# Tuning an antibody against Gar1, substitution by substitution

Gar1 is a protein of the H/ACA RNA-protein complex, which converts uridine to pseudouridine in RNA. Our target comes from Thermoprotei and may represent a single domain.

Target sequence: MRRLGYFIHRSSTGKLVVKLVSPRPPKIGVRVLNSKGRVVGRVIDVIGPVRSPYAIIKPTLSGVKLREYEELYLK

The binder is a 229-residue antibody Fv, made of heavy chain (HC) and light chain (LC) variable domains.

Starting design: VH: QVQLVQSGSELKKPGASVKVSCKASEYTFTDRDINWVKQAPGQGFEWMGWIRTDTGKPTYAQGFTGRFVFSLDTSVSTAYLQISSLKAEDTATYYCANRKTTRLDYWGQGTTVTVSS VL: DVVMTQTPPSLPVNPGEPASISCRSSQSHYPELSKLLLHWYLQKPGQSPQLLIYKASNRASGVPDRFSGSGSGTDFTLKISWVEAEDVGVYFCSQNEPPKYTFGGGTKLEIK

A model of the two together, with the target as the first chain:
């Protein structure tokens, strides 16, 4: 699995905010995994300044628990 | 109440090693990650990095990737900072602090390491 | 490279007077995230740091309501509505650039 970044916060609309660890942004719609390979959601947006980007993730309906600062991944 | 109790202060010579312990109590050790912070005499704080208490995976800040090792012993709810090949510039007070969310909630009392020839 | 610029570096005040400490980040975030990542600590003389204000404006347990935090984006302020002798110490802001913490240089609050 390739590193995506760190889960920071759930937005007021329930989206996951992830601090990206790479300047190369993920493609919109790709699945996001936890460290155990479970799908936690999909990328719906990339925001923030070029040097400090964040991904916005639409979580799965199953509501997999996430610990703040938990590292997330791409396949 | 959450407590982090650190090992006692140490006087060392250049080239020696030191291992600072940070024992957690009054919470589930794996619920909060441990961060290490350096405060040189008369200076501010410098984040050294952190260790995930649920996996044991360390992350080191730039400048702390060489002689510094973070480790855990979860059976005794204890985190460790080891510094090898001590230099005079390592003279500082070292704090452990735990983190559940974005802030450093609780700090240990600090361990002063003095490196003198 | 994120820099936290904290002003003033030294703040002498008379007891009973207000105090204001500024913390400015070189890195902008959208307003809600910027607040979530911004915290204030106090190190009283001879003590370890203690959390004072978290997520820009929330007082930690036991912190009197004369302490308040505000701000968003790059500019944050810690205010003390009236200073007491027990408030002396060094105040530090921090902002996460996850997983990293960057601290301000500190503000030494002293009684005149």
């Amino acid at each position: 699995m390739r590193r995506l970044g760190y889960f920071i916060h759930r937005s007021s609309t329930g989206k996951l905010v992830v601090k990206l660890v790479s300047p190369r942004p993920p493609k919109i719609g790709v699945r996001v995994l936890n460290s155990k390979g479970r799908v936690v959601g999909r990328v719906i947006d990339v925001i923030g300044p070029v040097r400090s980007p964040y991904a916005i993730i639409k979580p799965t309906l199953s509501g997999v628990k996430l610990r703040e600062y938990e590292e997330l991944y791409l396949k | 109440q959450v407590q982090l109790v650190q090992s006692g202060s140490e006087l060392k010579k250049p080239g020696a090693s030191v291992k600072v312990s940070c024992k957690a109590s009054e919470y589930t050790f794996t619920d909060r990650d441990i961060n290490w912070v350096k405060q040189a005499p008369g200076q501010g704080f410098e984040w050294m990095g952190w260790i995930r208490t649920d996996t044991g995976k360390p992350t080191y800040a730039q400048g702390f990737t060489g002689r510094f090792v973070f480790s855990l012993d979860t059976s005794v709810s204890t985190a460790y900072l080891q510094i090898s090949s001590l230099k005079a510039e390592d003279t500082a007070t070292y704090y452990c602090a735990n983190r559940k969310t974005t802030r450093l909630d609780y700090w240990g009392q600090g361990t002063t390491v003095t490196v003198s020839s | 490279d994120v820099v936290m610029t904290q002003t003033p570096p030294s703040l002498p005040v008379n007891p009973g007077e207000p105090a204001s400490i500024s913390c400015r980040s070189s890195q902008s975030h959208y307003p809600e995230l910027s607040k979530l990542l911004l915290h204030w600590y106090l190190q009283k003389p001879g003590q370890s740091p203690q959390l004072l204000i978290y997520k820009a404006s929330n007082r930690a347990s036991g912190v009197p309501d004369r302490f308040s935090g505000s701000g968003s984006g790059t500019d944050f302020t810690l205010k003390i509505s009236w200073v007491e002798a027990e408030d002396v110490g060094v105040y530090f802001c921090s902002q996460n650039e996850p997983p990293k913490y960057t601290f301000g240089g500190g503000t030494k609050l002293e009684i005149k």

The site on Gar1 is mostly strands, which carry Tyr6, Ile8, His9, Val17, Lys19, Ile47, Tyr54 and Tyr69 through Glu71. Loops add Ser52, Arg67 and Glu68.

Binder residues are marked HC or LC and numbered sequentially along each chain; unmarked residues are Gar1's. Every structure and binding effect here is computed, and none is measured. Each candidate is built on and compared with the reference, the best design so far.

## HC Trp50 to Val and HC Asp54 to Gln

Would you expect this pair to help the binder engage Gar1?

Result: No, it is predicted to hinder engagement severely.

In the reference, HC Trp50 rests against Tyr6 and HC Asp54 forms a salt bridge with Arg67. The candidate has no reliable pose, but losing either the large ring or the negative charge could be costly.

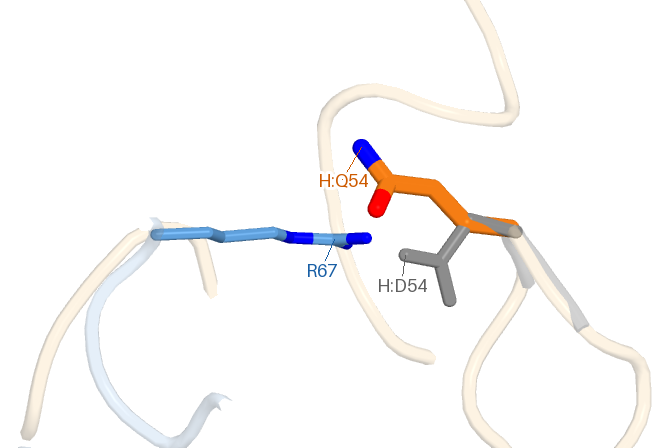
HC Asp54 to Gln near Arg67, overlaid on the reference pose, with the old side chain gray, the new one orange and target residues blue. Each close-up shows one of several predicted models, with close polar atoms joined by dashes; the text follows the consensus of the predictions, so the two can differ.

## LC Leu37 to Phe

Is binding preserved with phenylalanine here?

Result: No, predicted binding is reduced.

LC Leu37 only grazes Ile8 and Tyr54. A bulkier ring may not fit, though the candidate cannot be placed well enough to tell.

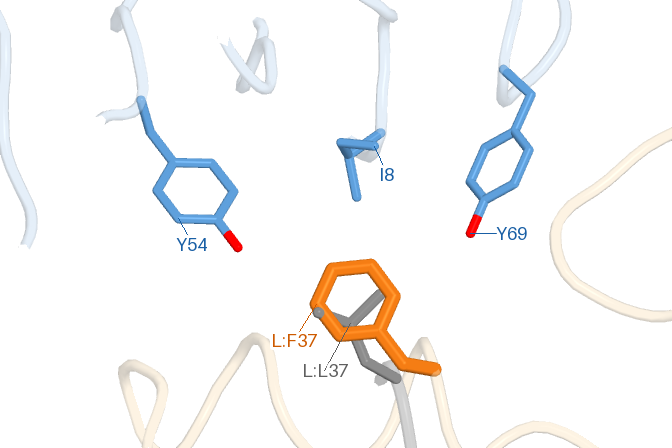
LC Leu37 to Phe beside Ile8, Tyr54 and Tyr69.

## HC Asp31 to Tyr and LC Tyr30 to Phe

Are these substitutions likely to strengthen binding?

Result: No, they are expected to weaken it.

HC Asp31 has a backbone hydrogen bond with Arg67, and LC Tyr30 leans on Ile47. One substitution trades a charge for a ring and the other removes a hydroxyl. The new pose is uncertain, and neither can be singled out.

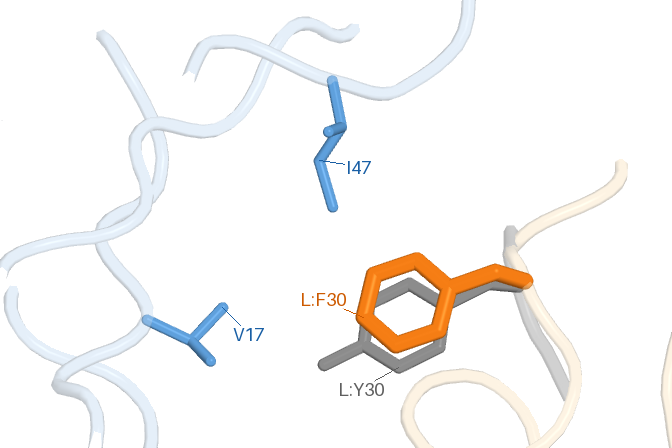
LC Tyr30 to Phe near Val17 and Ile47.

## LC Pro98 to Phe

Does this candidate bind more tightly or more loosely than the reference?

Result: More loosely, according to the prediction.

LC Pro98 nestles among Ile8, Lys19 and Tyr69. No dependable pose emerges with phenylalanine, perhaps because compact, rigid proline both fits this spot and shapes its loop.

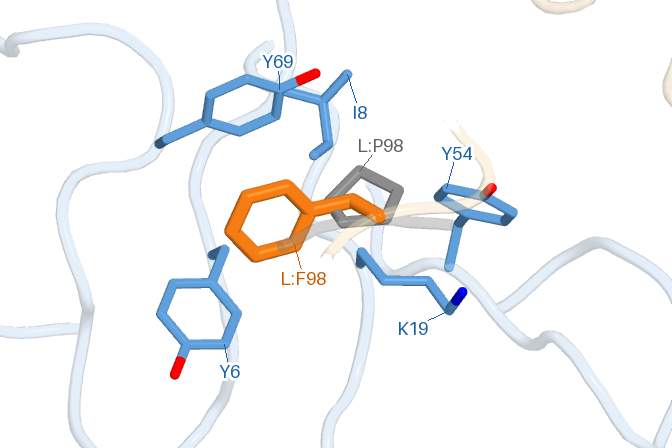
LC Pro98 to Phe among Tyr6, Ile8, Lys19, Tyr54 and Tyr69.

## HC Thr102 to Gly and LC Ser28 to Trp

Does this pair improve complementarity at the interface?

Result: Yes, predicted binding improves greatly, and both substitutions enter the reference.

HC Thr102 lies against Tyr69, whereas glycine makes a backbone hydrogen bond with Glu68. LC position 28 only brushes Pro49, before and after. Elsewhere, HC Trp50 meets Tyr69 and HC Thr53 hydrogen bonds to Arg67, while HC Asp31 and HC Arg52 each lose a hydrogen bond. Glycine's flexibility may let the loop settle, but neither substitution is tested alone.

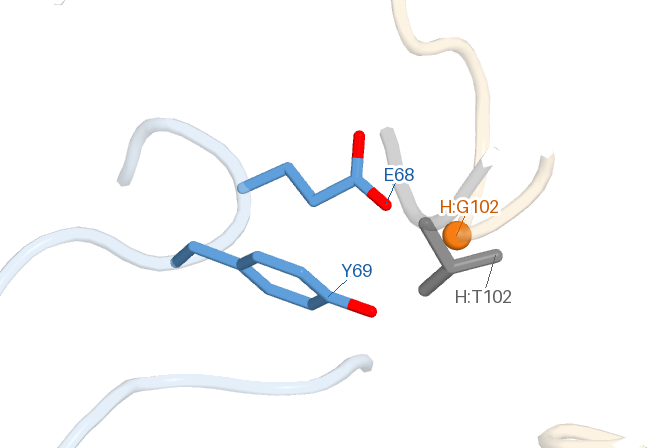
HC Thr102 to Gly beside Glu68 and Tyr69.

## HC Arg52 to Lys and HC Asp54 to Pro

Do these substitutions hurt binding?

Result: Yes, modelled binding suffers badly.

HC Arg52 sits near the like-charged Arg67, with which HC Asp54 forms a salt bridge. Keeping the positive charge while removing the negative one may leave repulsion unbalanced, and proline may distort the loop. There is no trustworthy pose to check this against.

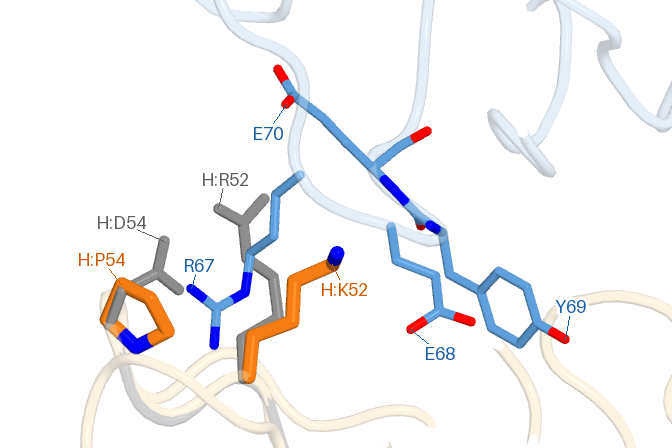
HC Arg52 to Lys and HC Asp54 to Pro, overlaid on the reference pose near Arg67 through Glu70.

## LC Asn96 to Thr

Would you expect threonine here to help engagement?

Result: No, the prediction is a large setback.

LC Asn96 hydrogen bonds to Tyr69, which threonine hardly reaches. LC Gln27 and LC Glu97 also lose contacts with Ser52. The shorter, branched side chain may support this polar network poorly.

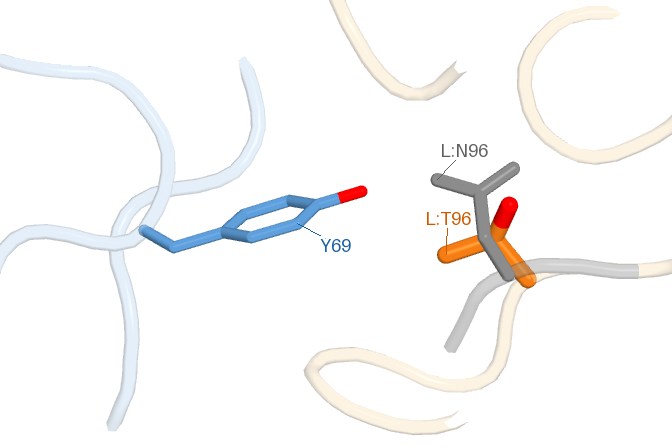
LC Asn96 to Thr next to Tyr69.

## HC Arg99 to Asn

Is binding preserved with asparagine here?

Result: No, predicted binding falls sharply.

HC Arg99 lies along Glu68 and Tyr69 and forms a salt bridge with Glu68. Asparagine only skims Tyr69, and HC Thr101 loses its backbone hydrogen bond with Glu68, though LC His29 gains a hydrogen bond to Tyr54. These contacts alone do not establish the cause.

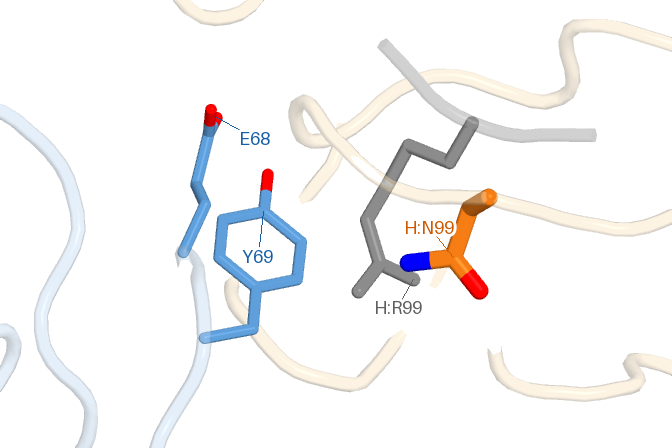
HC Arg99 to Asn beside Glu68 and Tyr69.

## LC Tyr30 to Trp

Is tryptophan here likely to strengthen binding?

Result: Yes, it is predicted to, and this becomes the reference.

Tyrosine rests on Ile47, while tryptophan spans Ile47, Gly48 and Tyr54. LC His29 also gains a hydrogen bond to Ser52. The broader ring probably covers more of this largely nonpolar patch.

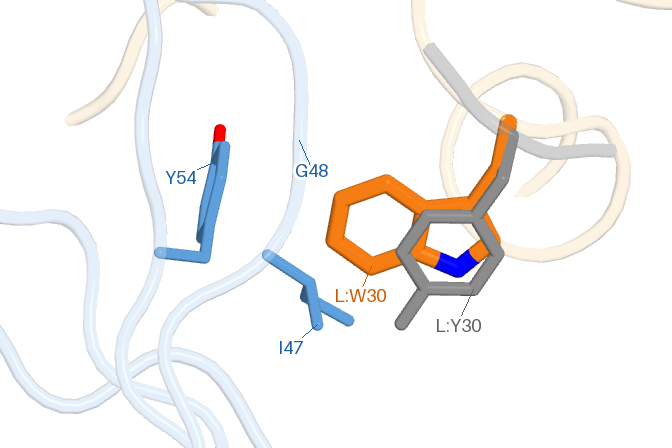
LC Tyr30 to Trp with Ile47, Gly48 and Tyr54.

## HC Asp33 to Ile and LC Leu36 to Ile

Does this pair make binding tighter or looser?

Result: Looser than the reference, as modelled.

HC position 33 exchanges its salt bridge with Arg67 for packing against Tyr69, and HC Thr53 loses its hydrogen bond to Arg67. LC position 36 still touches His9. A poorer hold on Arg67 is plausible, although either substitution could contribute.

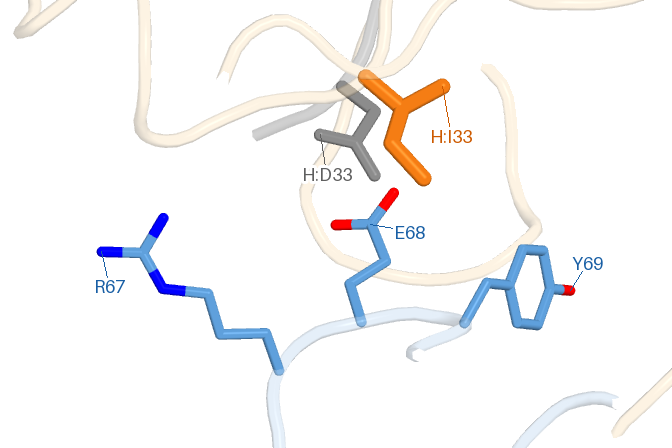
HC Asp33 to Ile near Arg67, Glu68 and Tyr69.

## HC Arg32 to His and LC Glu97 to Gln

Do these substitutions improve the fit to Gar1?

Result: No, computed binding becomes much worse.

HC position 32 remains at the fringe of Arg67. LC Glu97 has a salt bridge with Lys19 and a hydrogen bond to Ser52, and neutral glutamine keeps neither. HC Arg99 also lets go of Glu68. The lost polar contacts may matter, but the two substitutions' effects cannot be separated.

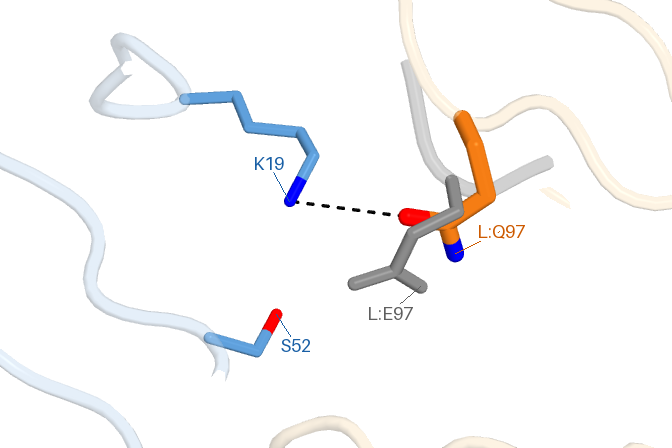
LC Glu97 to Gln beside Lys19 and Ser52.

## HC Arg99 to Gln

Does glutamine here hurt binding?

Result: No, it helps in the prediction and is carried forward.

Glutamine gives up arginine's salt bridge and hydrogen bond with Glu68 and only grazes Tyr69. Meanwhile, HC Trp50 regains Tyr6, HC Thr101 settles against Glu68, and LC His29 hydrogen bonds to Tyr54.

Asparagine also drops the salt bridge, yet fares far worse on an earlier reference, so charge cannot explain both outcomes. Glutamine's extra length or the presence of LC Trp30 may matter; the contacts leave this open.

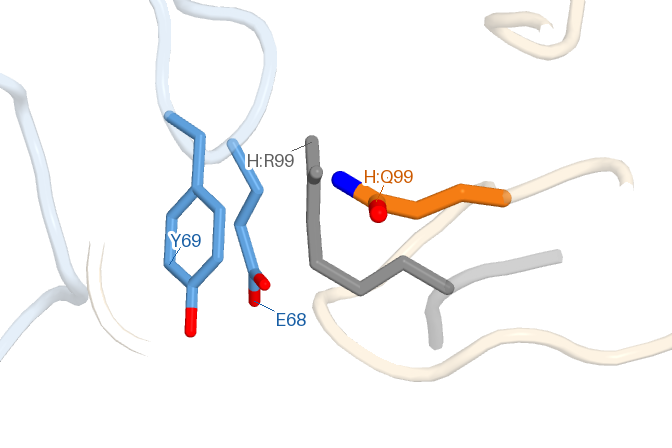
HC Arg99 to Gln beside Glu68 and Tyr69.

## HC Arg52 to Thr and LC Leu36 to Ala

Would you expect these smaller side chains to help engagement?

Result: No, they are predicted to hinder it greatly.

HC Arg52 lies against Glu70, and LC Leu36 against His9. Losing that packing may outweigh any relief of repulsion from Arg67, though the candidate's pose is unresolved.

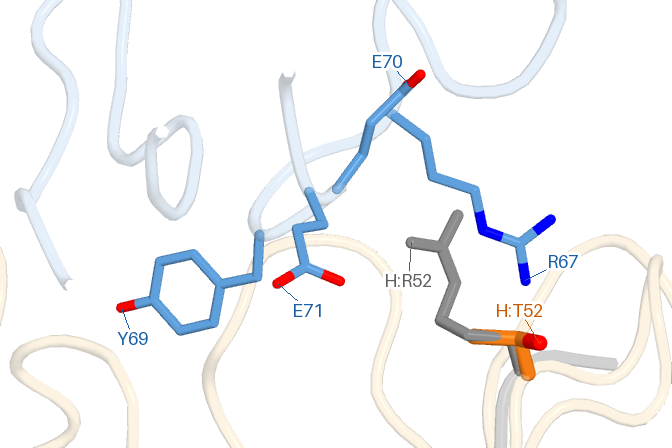
HC Arg52 to Thr, overlaid on the reference pose near Arg67, Tyr69, Glu70 and Glu71.

## LC Leu37 to Gly and LC Pro99 to Ser

Is binding preserved with this pair?

Result: No, modelled binding is greatly reduced.

LC Leu37 lightly touches Ile8 and Tyr69, while LC Pro99 sits against Tyr6. Both substitutions remove nonpolar surface and could loosen their loops, but no reliable structure shows what happens.

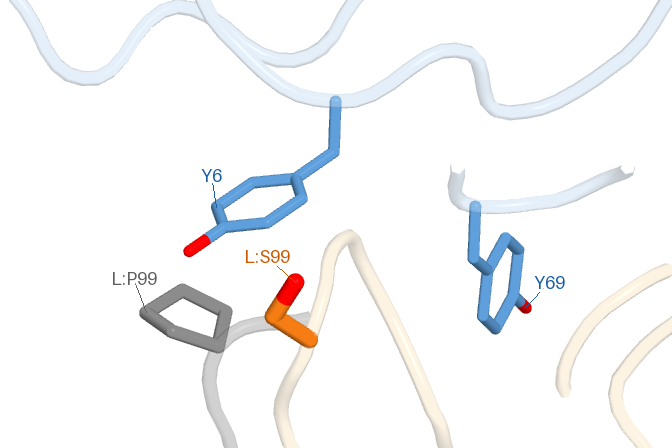
LC Pro99 to Ser, overlaid on the reference pose near Tyr6 and Tyr69.

## LC His29 to Phe

Is phenylalanine here likely to strengthen binding?

Result: No, it is expected to weaken it.

LC His29 hydrogen bonds to Tyr54. Phenylalanine can only lean on that residue, and LC Trp30 loses contact with Val17. Histidine's polar ring seems to offer something a plain aromatic ring cannot.

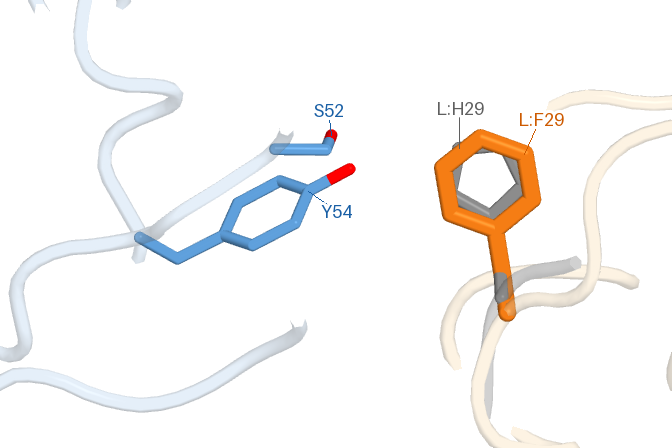
LC His29 to Phe near Ser52 and Tyr54.

## The final design

The best design combines HC Thr102 to Gly, LC Ser28 to Trp, LC Tyr30 to Trp and HC Arg99 to Gln. It is predicted to bind far better than the start, with a confidently modelled interface.

Final sequence: VH: QVQLVQSGSELKKPGASVKVSCKASEYTFTDRDINWVKQAPGQGFEWMGWIRTDTGKPTYAQGFTGRFVFSLDTSVSTAYLQISSLKAEDTATYYCANQKTGRLDYWGQGTTVTVSS VL: DVVMTQTPPSLPVNPGEPASISCRSSQWHWPELSKLLLHWYLQKPGQSPQLLIYKASNRASGVPDRFSGSGSGTDFTLKISWVEAEDVGVYFCSQNEPPKYTFGGGTKLEIK

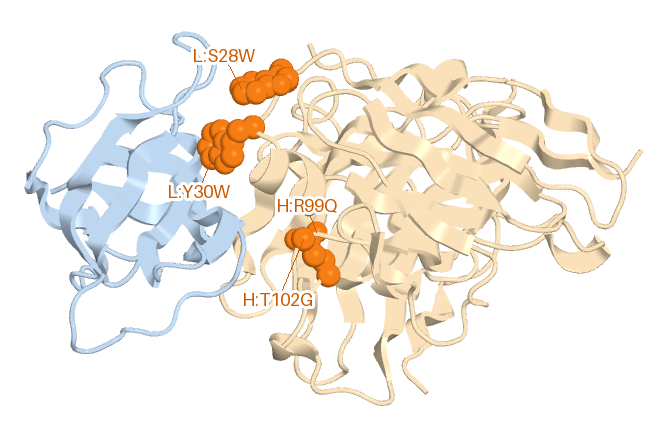
The final complex, with Gar1 pale blue, the binder pale orange and side chains that differ from the start as orange spheres.

## What Gar1 wants from a binder

The predictions favor acidic and polar partners around Arg67: HC Asp33 and HC Asp54 for salt bridges, and HC Thr53 for a hydrogen bond. HC Lys57 supplies the opposite charge for Glu71.

Across the strands, they favor broad rings at LC Trp30, over Val17, Ile47 and Tyr54, and at HC Trp50, against Tyr6. Compact LC Pro98 and LC Pro99 together cover Tyr6, Ile8 and Tyr69. Hydrogen bonding partners suit the tyrosines too, with LC His29 at Tyr54 and LC Asn96 at Tyr69. Glutamine is preferred at HC position 99, while HC Gly102 and LC Trp28 are supported only as a pair.

The predictions disfavor phenylalanine at LC positions 29, 37 and 98, threonine at LC position 96 and asparagine at HC position 99. They also argue against removing the acids facing Arg67 and Lys19 or trimming side chains that pack against Gar1, though those warnings rest on paired substitutions.